# Substitutions in a minibinder against Gemmatimonadales Cu-Zn superoxide dismutase

Target, superoxide dismutase [Cu-Zn] from a Gemmatimonadales bacterium: MSAHYAPAFLAAVTLASCGGQARGPDGSTLPPPSASAALFDTAGTRVGLATFSETDGAGRLGISVSGLSPGQHGMHVHENGACTPPAFESAGSHFNPGSTQHGLMNPAGPHAGDLPGLTAESDGSADTTFSVPVSLLGEGSGSMVGPEKRAFVIHADPDDQKTDPSGNSGSRVVCGVIERR

Starting binder, 68 residues: MFSEEEQRLLEEAYRWLEENGIDPETATPADLQRFMIEEKGQRLSSQEIMQFLYLFRMFLRARRAAQQ

Predicted starting complex, target first:
């Protein structure tokens, strides 16, 4: 008997967003995010939002941003919750409590802060949701969302997912301080 | 951790890799694509396979932690 299954997390990755879903006890249609980051470009202009949320036991990272060059961009969680333009050096290195190397395709990696890349459309926008391990959204020091503040950073170039320390992803072009609700 | 569905898929991928003589710790995007095609009848896009690899690498980290 064939089921209507696609793997749920892969189906969720490919689903277009829809309006109006289950409502919480207070009438809201979606649970509030566990954390969010207002995103700023190198001029200090607000260009988007990253949200970190849990739905039905699954962690989600939502990204809505504009002003990127079209194509692939590396993106990572950085250790310091400080986004000083224009270079965002204040954000420090990738969040790496396990003292590993960079990259999803590096056997000695990844960093806890490493993420899949982001694709910007021809108009410079990206509006994408990624699955993340719900454990990275918890209360402990290994969490992307606290207790110390971290920064969400988008880079100029693609992440090669192999090369320590940053996948040759280039300069930091968008940064936001991750704030727990 | 992961949702129940995510956990099951990741565990299935892990076992399949071992059964096929592939070290899960060094599995490539191509290895995971082969798993999806052969066992799930599904071809993933480049973005989807990187998403799967991301979750799989985090699953391996959690697995190592649980074995301590």
């Amino acid at each position: 008997m064939s089921a209507h299954y696609a793997p749920a997390f892969l189906a969720a990755v490919t689903l277009a967003s829809c309006g109006g879903q289950a409502r919480g006890p207070d009438g809201s249609t979606l649970p509030p995010p566990s954390a969010s980051a207002a995103l700023f470009d190198t001029a200090g202009t607000r260009v988007g939002l990253a949200t970190f949320s849990e739905t039905d036991g699954a962690g989600r990272l939502g990204i809505s941003v504009s002003g990127l060059s079209p194509g692939q961009h590396g993106m990572h969680v950085h250790e310091n919750g400080a986004c000083t333009p224009p270079a965002f050096e204040s954000a420090g290195s990738h969040f790496n409590p396990g003292s590993t190397q960079h990259g999803l395709m590096n056997p000695a990696g990844p960093h806890a802060g490493d993420l899949p890349g982001l694709t910007a459309e021809s108009d410079g926008s990206a509006d994408t949701t990624f699955s993340v391990p719900v454990s990275l959204l918890g209360e402990g020091s290994g969490s992307m969302v606290g207790p110390e503040k971290r920064a969400f950073v988008i880079h100029a170039d693609p992440d090669d997912q192999k090369t320590d320390p940053s996948g040759n992803s280039g300069s930091r072009v968008v940064c936001g301080v991750i704030e727990r609700r | 951790m992961f949702s129940e569905e995510e956990q099951r898929l990741l565990e299935e991928a892990y076992r399949w890799l071992e059964e096929n003589g592939i070290d899960p710790e060094t599995a490539t995007p191509a290895d995971l694509q082969r798993f999806m095609i052969e066992e799930k009848g599904q071809r993933l896009s480049s973005q989807e396979i990187m998403q799967f690899l991301y979750l799989f690498r985090m699953f391996l980290r959690a697995r190592r932690a649980a074995q301590q």

The target site takes in an N-terminal segment around Phe9 and Leu10, loop residues from Leu104 to Pro116, and a strand running from Phe130 toward Pro133. The binder lays its third helix across this surface, while its N-terminus and first helix meet the target's Ala58, Val134 and Phe9.

All structures and binding effects here come from computer modelling, not from experiment. Each mutant is built on and compared with the template, the best design up to that point.

1. Met50Tyr, in helix 3, is predicted to bind worse. Methionine lies against the target's Leu104 and Gln161, whereas tyrosine reaches Met105 instead. The rigid ring may fit here less easily than a flexible chain. The template keeps Met50.

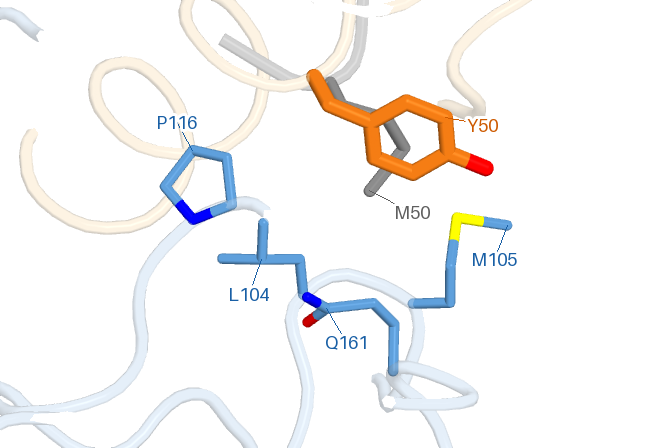
Met50Tyr beside target Leu104, Met105 and Gln161, with the old side chain gray, the new one orange and target residues blue. Throughout, dashed lines are the polar contacts of just the one model drawn; the text counts only contacts that most of the models share.

2. Arg57Lys, also in helix 3, gives a predicted loss and is dropped. Arginine hydrogen-bonds to the target backbone at Leu104, Asn106, Pro107 and Gly109, while lysine only rests on Pro110. The binder shifts, and its Gln51 loses hold of target Ser131. In this template, the guanidinium group's spread of hydrogen-bond donors probably helps steady the pose.

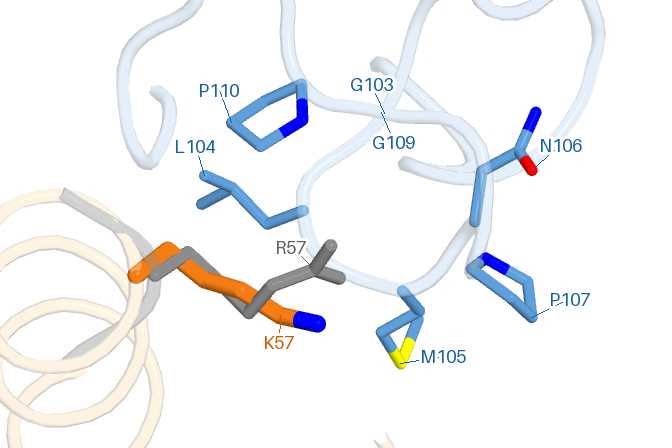
Arg57Lys and the target loop from Gly103 to Pro110.

3. Arg43Lys with Arg61Leu is predicted to be advantageous and becomes the template. Loop position 43 has no lasting target contact with either side chain. In helix 3, Leu61 gives up arginine's hydrogen bond to the backbone of target Pro110 but still packs there, a natural pairing of nonpolar groups. Binder Arg57 gains contact with target Leu104, while binder Met50 leaves the interface. The two substitutions' contributions cannot be separated.

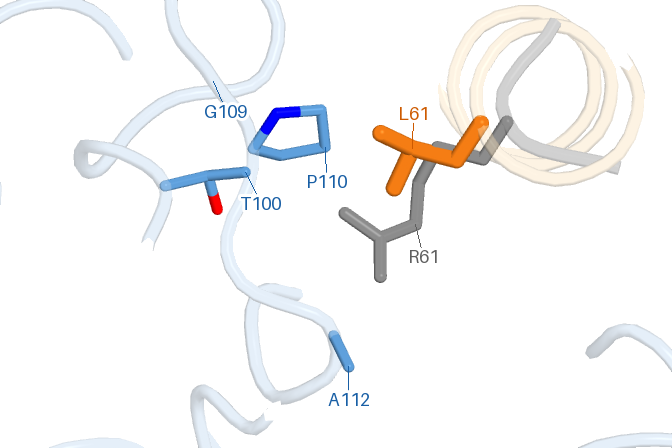
Arg61Leu near target Thr100, Pro110 and Ala112.

4. For Glu5Ala, in helix 1, the predicted effect is neutral. Alanine loses the glutamate's contact with target Phe9, which therefore seems to contribute little. The template is unchanged.

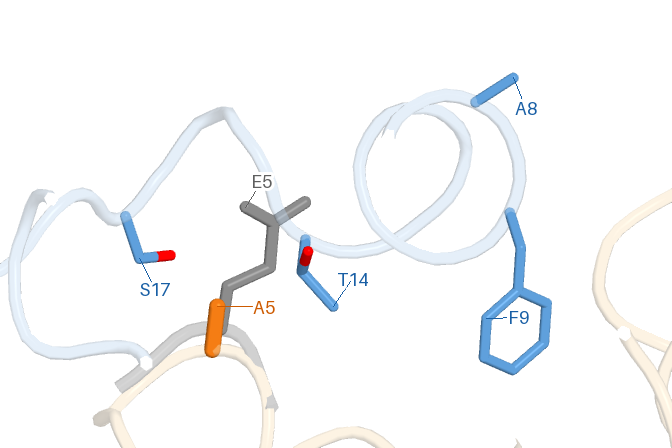
Glu5Ala near target Ala8 and Phe9.

5. Tyr54Lys with Leu55Met is predicted to be severely damaging and is discarded. In the template, these helix 3 neighbours cover a hydrophobic patch: Tyr54 meets the target's Leu104, Leu115, Pro116, Val132 and Pro133, and Leu55 its Phe9 and Ser131 to Pro133. The mutant cannot be placed reliably, so its contacts are unknown. Burying a charge in place of a ring is a plausible cause, though Met55 may share the blame.

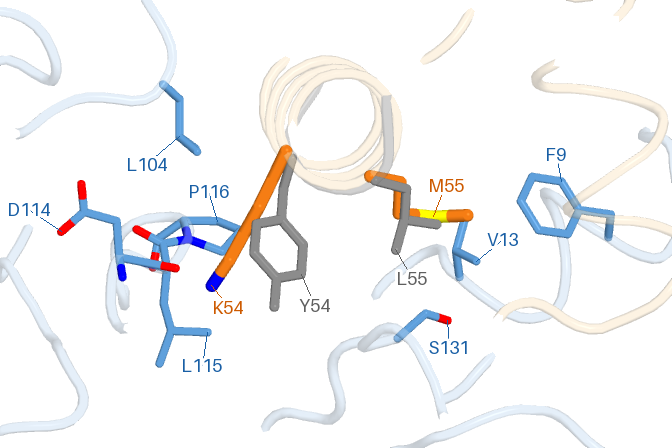
Tyr54Lys and Leu55Met, laid onto the template's pose, among target Phe9, Leu104, Leu115 and Pro116.

6. Gln42Arg with Leu44Gln, in the loop before helix 3, is predicted to be tolerated but is not adopted. Gln42 touches target Ala6 and Leu44 grazes target Leu10, while neither replacement keeps a steady contact. The old contacts may be minor, or offset by a new hydrogen bond from binder Tyr54 to the backbone of target Ala112.

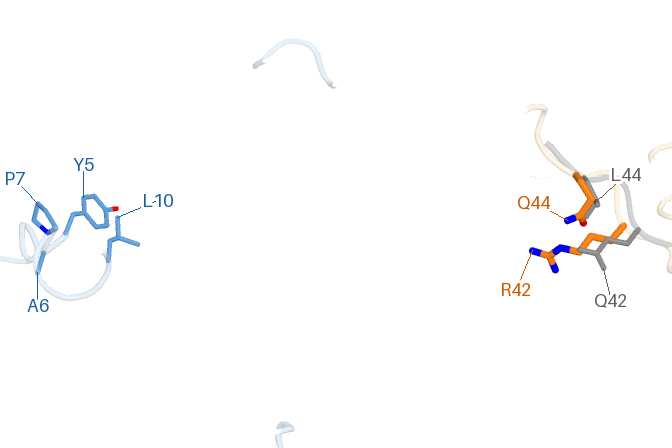
Gln42Arg and Leu44Gln beside target Ala6 and Leu10.

7. Glu6Gln, in helix 1, leaves predicted binding about the same, so Glu6 stays. The side chain moves from target Phe9 to Ala12. The binder's Met1 loses a backbone hydrogen bond to target Ser135, but its Met36 and Gln42 pick up target Phe9, perhaps in compensation.

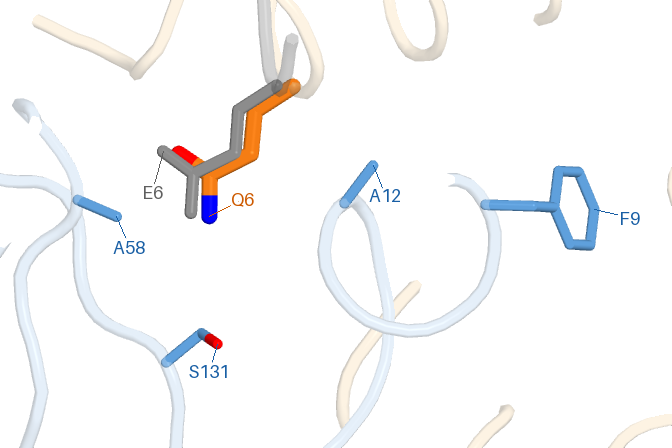
Glu6Gln near target Phe9 and Ala12.

8. The predicted effect of Glu6Phe is negative, and it is set aside. Phenylalanine touches both Phe9 and Ala12 of the target, while the binder's Met1, Ser3 and Leu9 lose contacts. Glutamine causes the same losses without a predicted penalty, so they do not explain the result by themselves. The ring may be too bulky here.

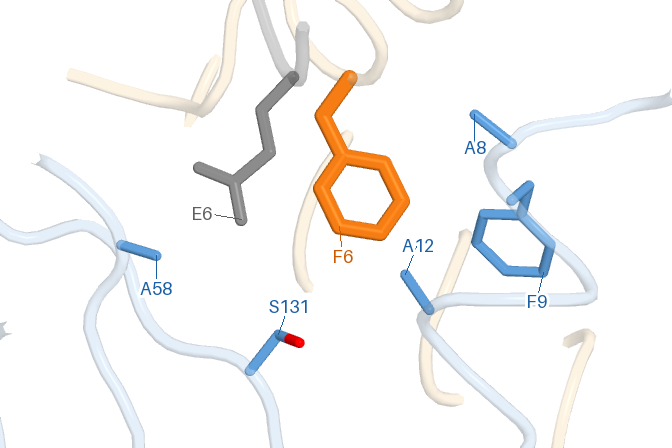
Glu6Phe with target Phe9, Ala12 and Ala58.

9. Gln42Met brings no real predicted change. Methionine, similar in size to glutamine, sits against the same target residue, Ala6, so greater hydrophobicity alone seems insufficient. The template stands.

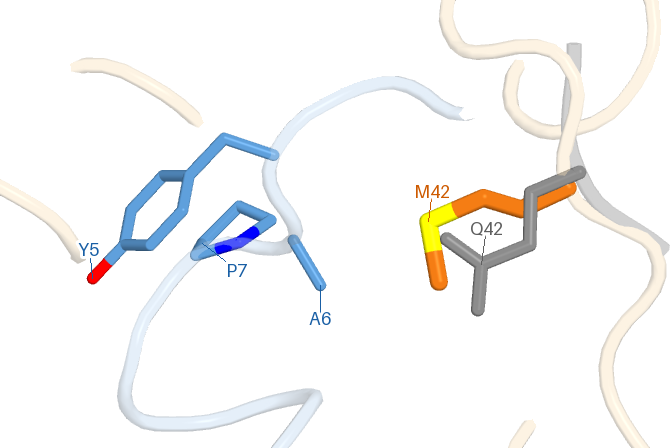
Gln42Met beside target Tyr5, Ala6 and Pro7.

10. Glu6Met with Tyr54Thr produces a large predicted loss and is rejected. No dependable pose emerges. Threonine is too short to span the target surface from Leu104 to Pro133 as tyrosine does. The parallel with mutant 5 points to losing Tyr54, although replacing Glu6, which lies on target Phe9, may also contribute.

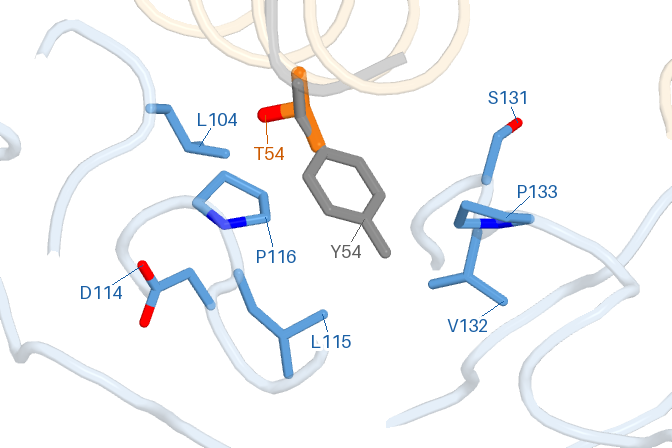
Tyr54Thr among target Leu104, Leu115, Pro116, Val132 and Pro133.

11. Pro29Tyr, in helix 2, is predicted to be neutral and is not kept. Both residues contact only Met105 on the target, so the larger ring apparently finds nothing more to use.

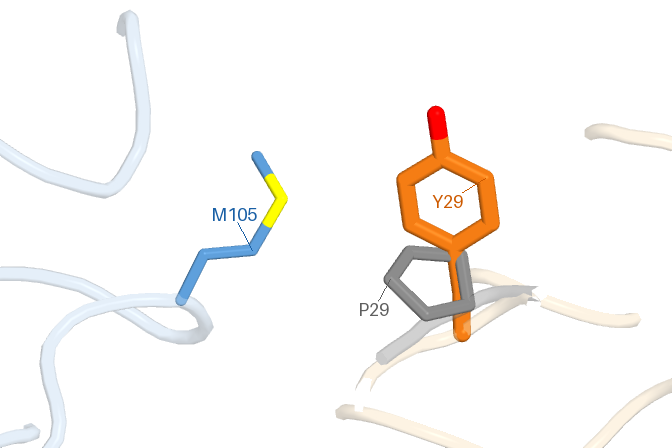
Pro29Tyr next to target Met105.

12. Glu6Ser with Gln51Trp is predicted to bind much worse and goes no further. Ser6 leaves target Phe9 and only brushes Ala12. In helix 3, Trp51 lies on the target's Pro116 and Phe130 but lacks glutamine's hydrogen bond to the Ser131 backbone. The pose shifts, and binder Met1 and Ser3 lose contacts. A bulky ring at the strand may displace the binder, but the serine could matter too.

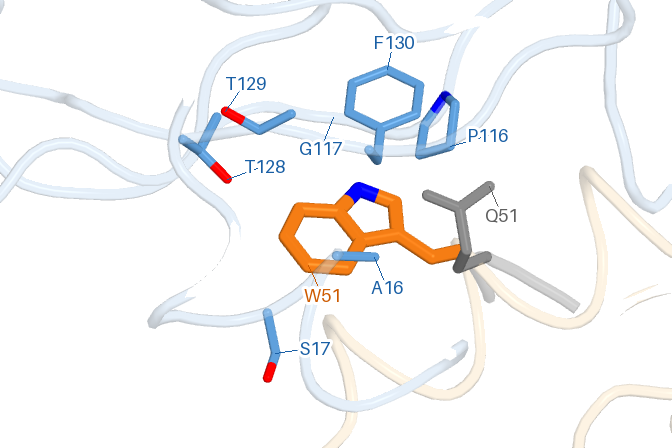
Gln51Trp near target Pro116, Thr128 and Phe130.

13. Gln42Trp with Arg57Lys yields a predicted gain, and both enter the template. Where glutamine touches only target Ala6, tryptophan stretches along His4 to Pro7 and hydrogen-bonds to the Tyr5 backbone. Lys57 still packs against the target's Leu104 and Pro110 but forfeits arginine's backbone hydrogen bonds. Since Arg57Lys alone is predicted to hurt an earlier template, the broad indole ring is the likelier source of the gain, though Gln42Trp is never tested alone.

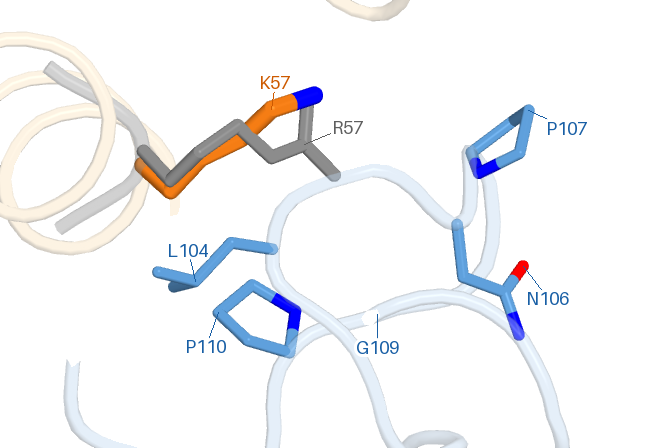
Arg57Lys beside target Leu104, Asn106, Gly109 and Pro110.

14. Gly41His, in the same loop as Trp42, is predicted to bind about as well as the template, which stays. Histidine packs against target His4, which glycine hardly reaches, and binder Trp42 adds target Leu10. These extra contacts appear to be worth little.

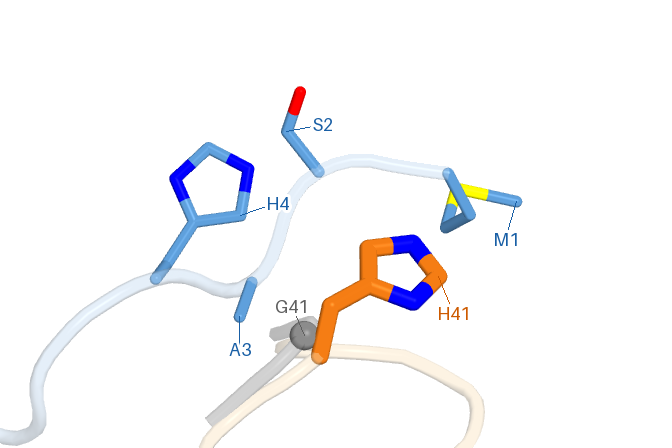
Gly41His by target Met1 to His4.

15. Glu6Ser on its own is predicted to be damaging, so glutamate remains. In this template Glu6 touches target Phe9 and forms a salt bridge with target Arg60; serine keeps only the Phe9 contact. The lost ion pair may explain this, although uncharged glutamine is predicted to be tolerated in an earlier template, so length may count as well.

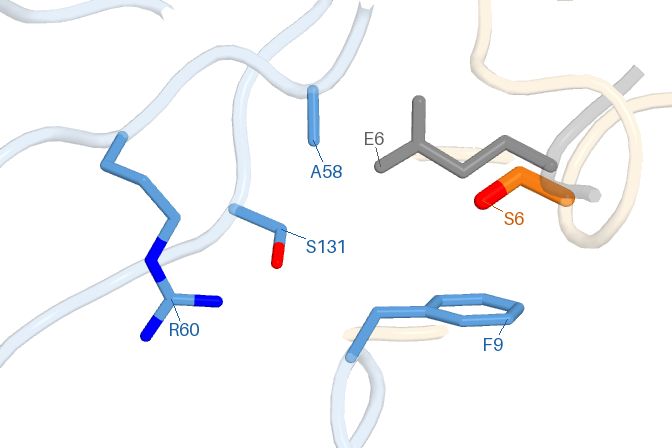
Glu6Ser with target Phe9 and Arg60.

16. Lys57Tyr with Leu61Tyr shows neither a predicted gain nor a loss and is not carried forward. Position 57 keeps target Leu104 and trades Pro110 for Met105, while position 61 adds target Ala112 to Pro110. Binder Leu53 and Met58 lose contacts, so the rings seem mainly to redistribute the packing.

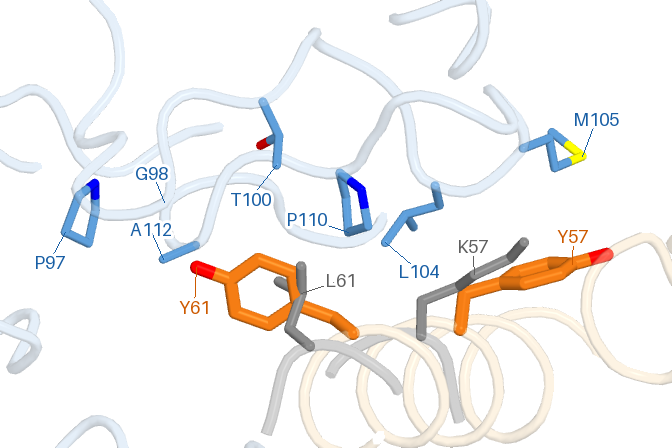
Lys57Tyr and Leu61Tyr near target Leu104, Met105, Pro110 and Ala112.

17. Gln51Asn is predicted to bind better and becomes the template. The shorter amide keeps the hydrogen bond to the backbone of target Ser131 and exchanges Leu10 for Pro116 and Phe130. Binder Gln47 now reaches target Phe130, and binder Tyr54 hydrogen-bonds to the backbone of target Ala112. Removing a methylene may let helix 3 settle closer to the target.

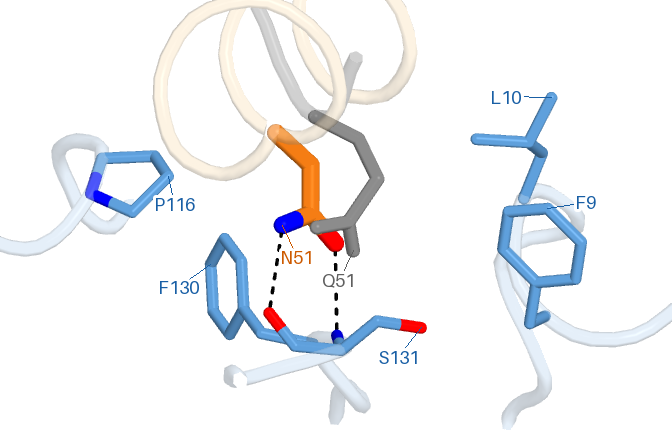
Gln51Asn among target Leu10, Pro116, Phe130 and Ser131.

18. The predicted effect of Leu53Ile, in helix 3, is strongly negative, and leucine is retained. Leucine packs against target Leu104, whereas isoleucine only skims Leu104 and Met105. Binder Tyr54 loses the target's Ala112 and Asp114, and binder Leu55 loses Pro133. Branching close to the backbone probably disturbs the seating of the helix.

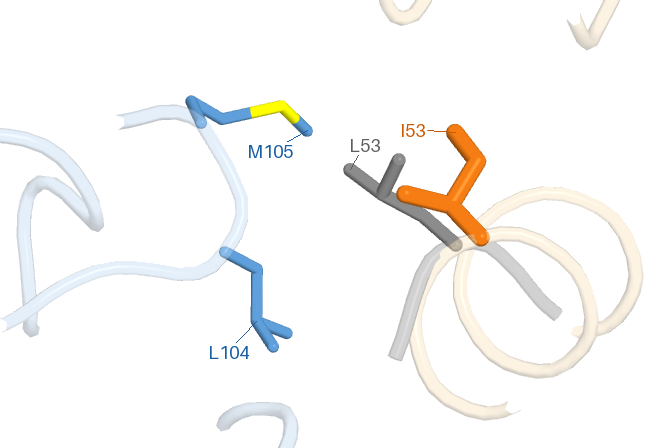
Leu53Ile beside target Leu104 and Met105.

The best design is mutant 17, which carries Gln42Trp, Arg43Lys, Gln51Asn, Arg57Lys and Arg61Leu. It has a confidently modelled interface and is predicted to bind far better than the starting binder.

Final sequence: MFSEEEQRLLEEAYRWLEENGIDPETATPADLQRFMIEEKGWKLSSQEIMNFLYLFKMFLLARRAAQQ

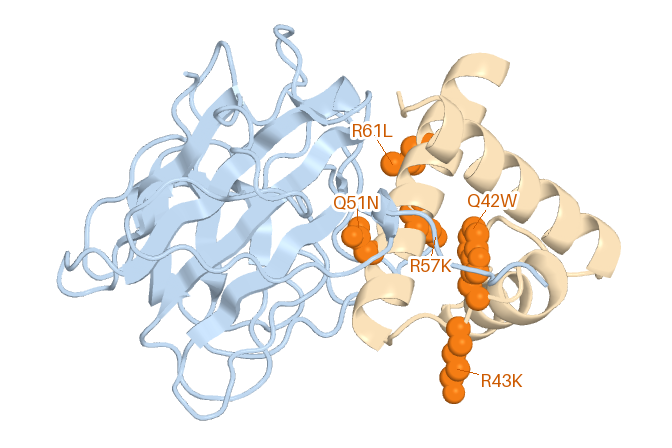
The final complex, with the target pale blue, the binder pale orange and the side chains that differ from the start as orange spheres.

## What the predictions favor

The predictions favor a closely fitted hydrophobic face on binder helix 3: Tyr54 across the target's Leu104, Leu115, Pro116, Val132 and Pro133, with Leu53 on target Leu104 and Leu55 on target Phe9 and Pro133. Beside it, binder position 51 suits a short amide that hydrogen-bonds to the backbone of target Ser131. A large aromatic at binder position 42, lying along target Tyr5 to Pro7, appears to provide another anchor.

Binder position 6 does best with a long polar side chain, glutamate or glutamine. Positions 57 and 61, facing the target's Pro110 loop, allow more variety, though lysine at 57 appears in a predicted gain only alongside Trp42.

The predictions argue against isoleucine at binder position 53, tyrosine at 50, and phenylalanine or serine at 6. On the evidence of double mutants only, they also disfavor lysine or threonine at 54 and tryptophan at 51.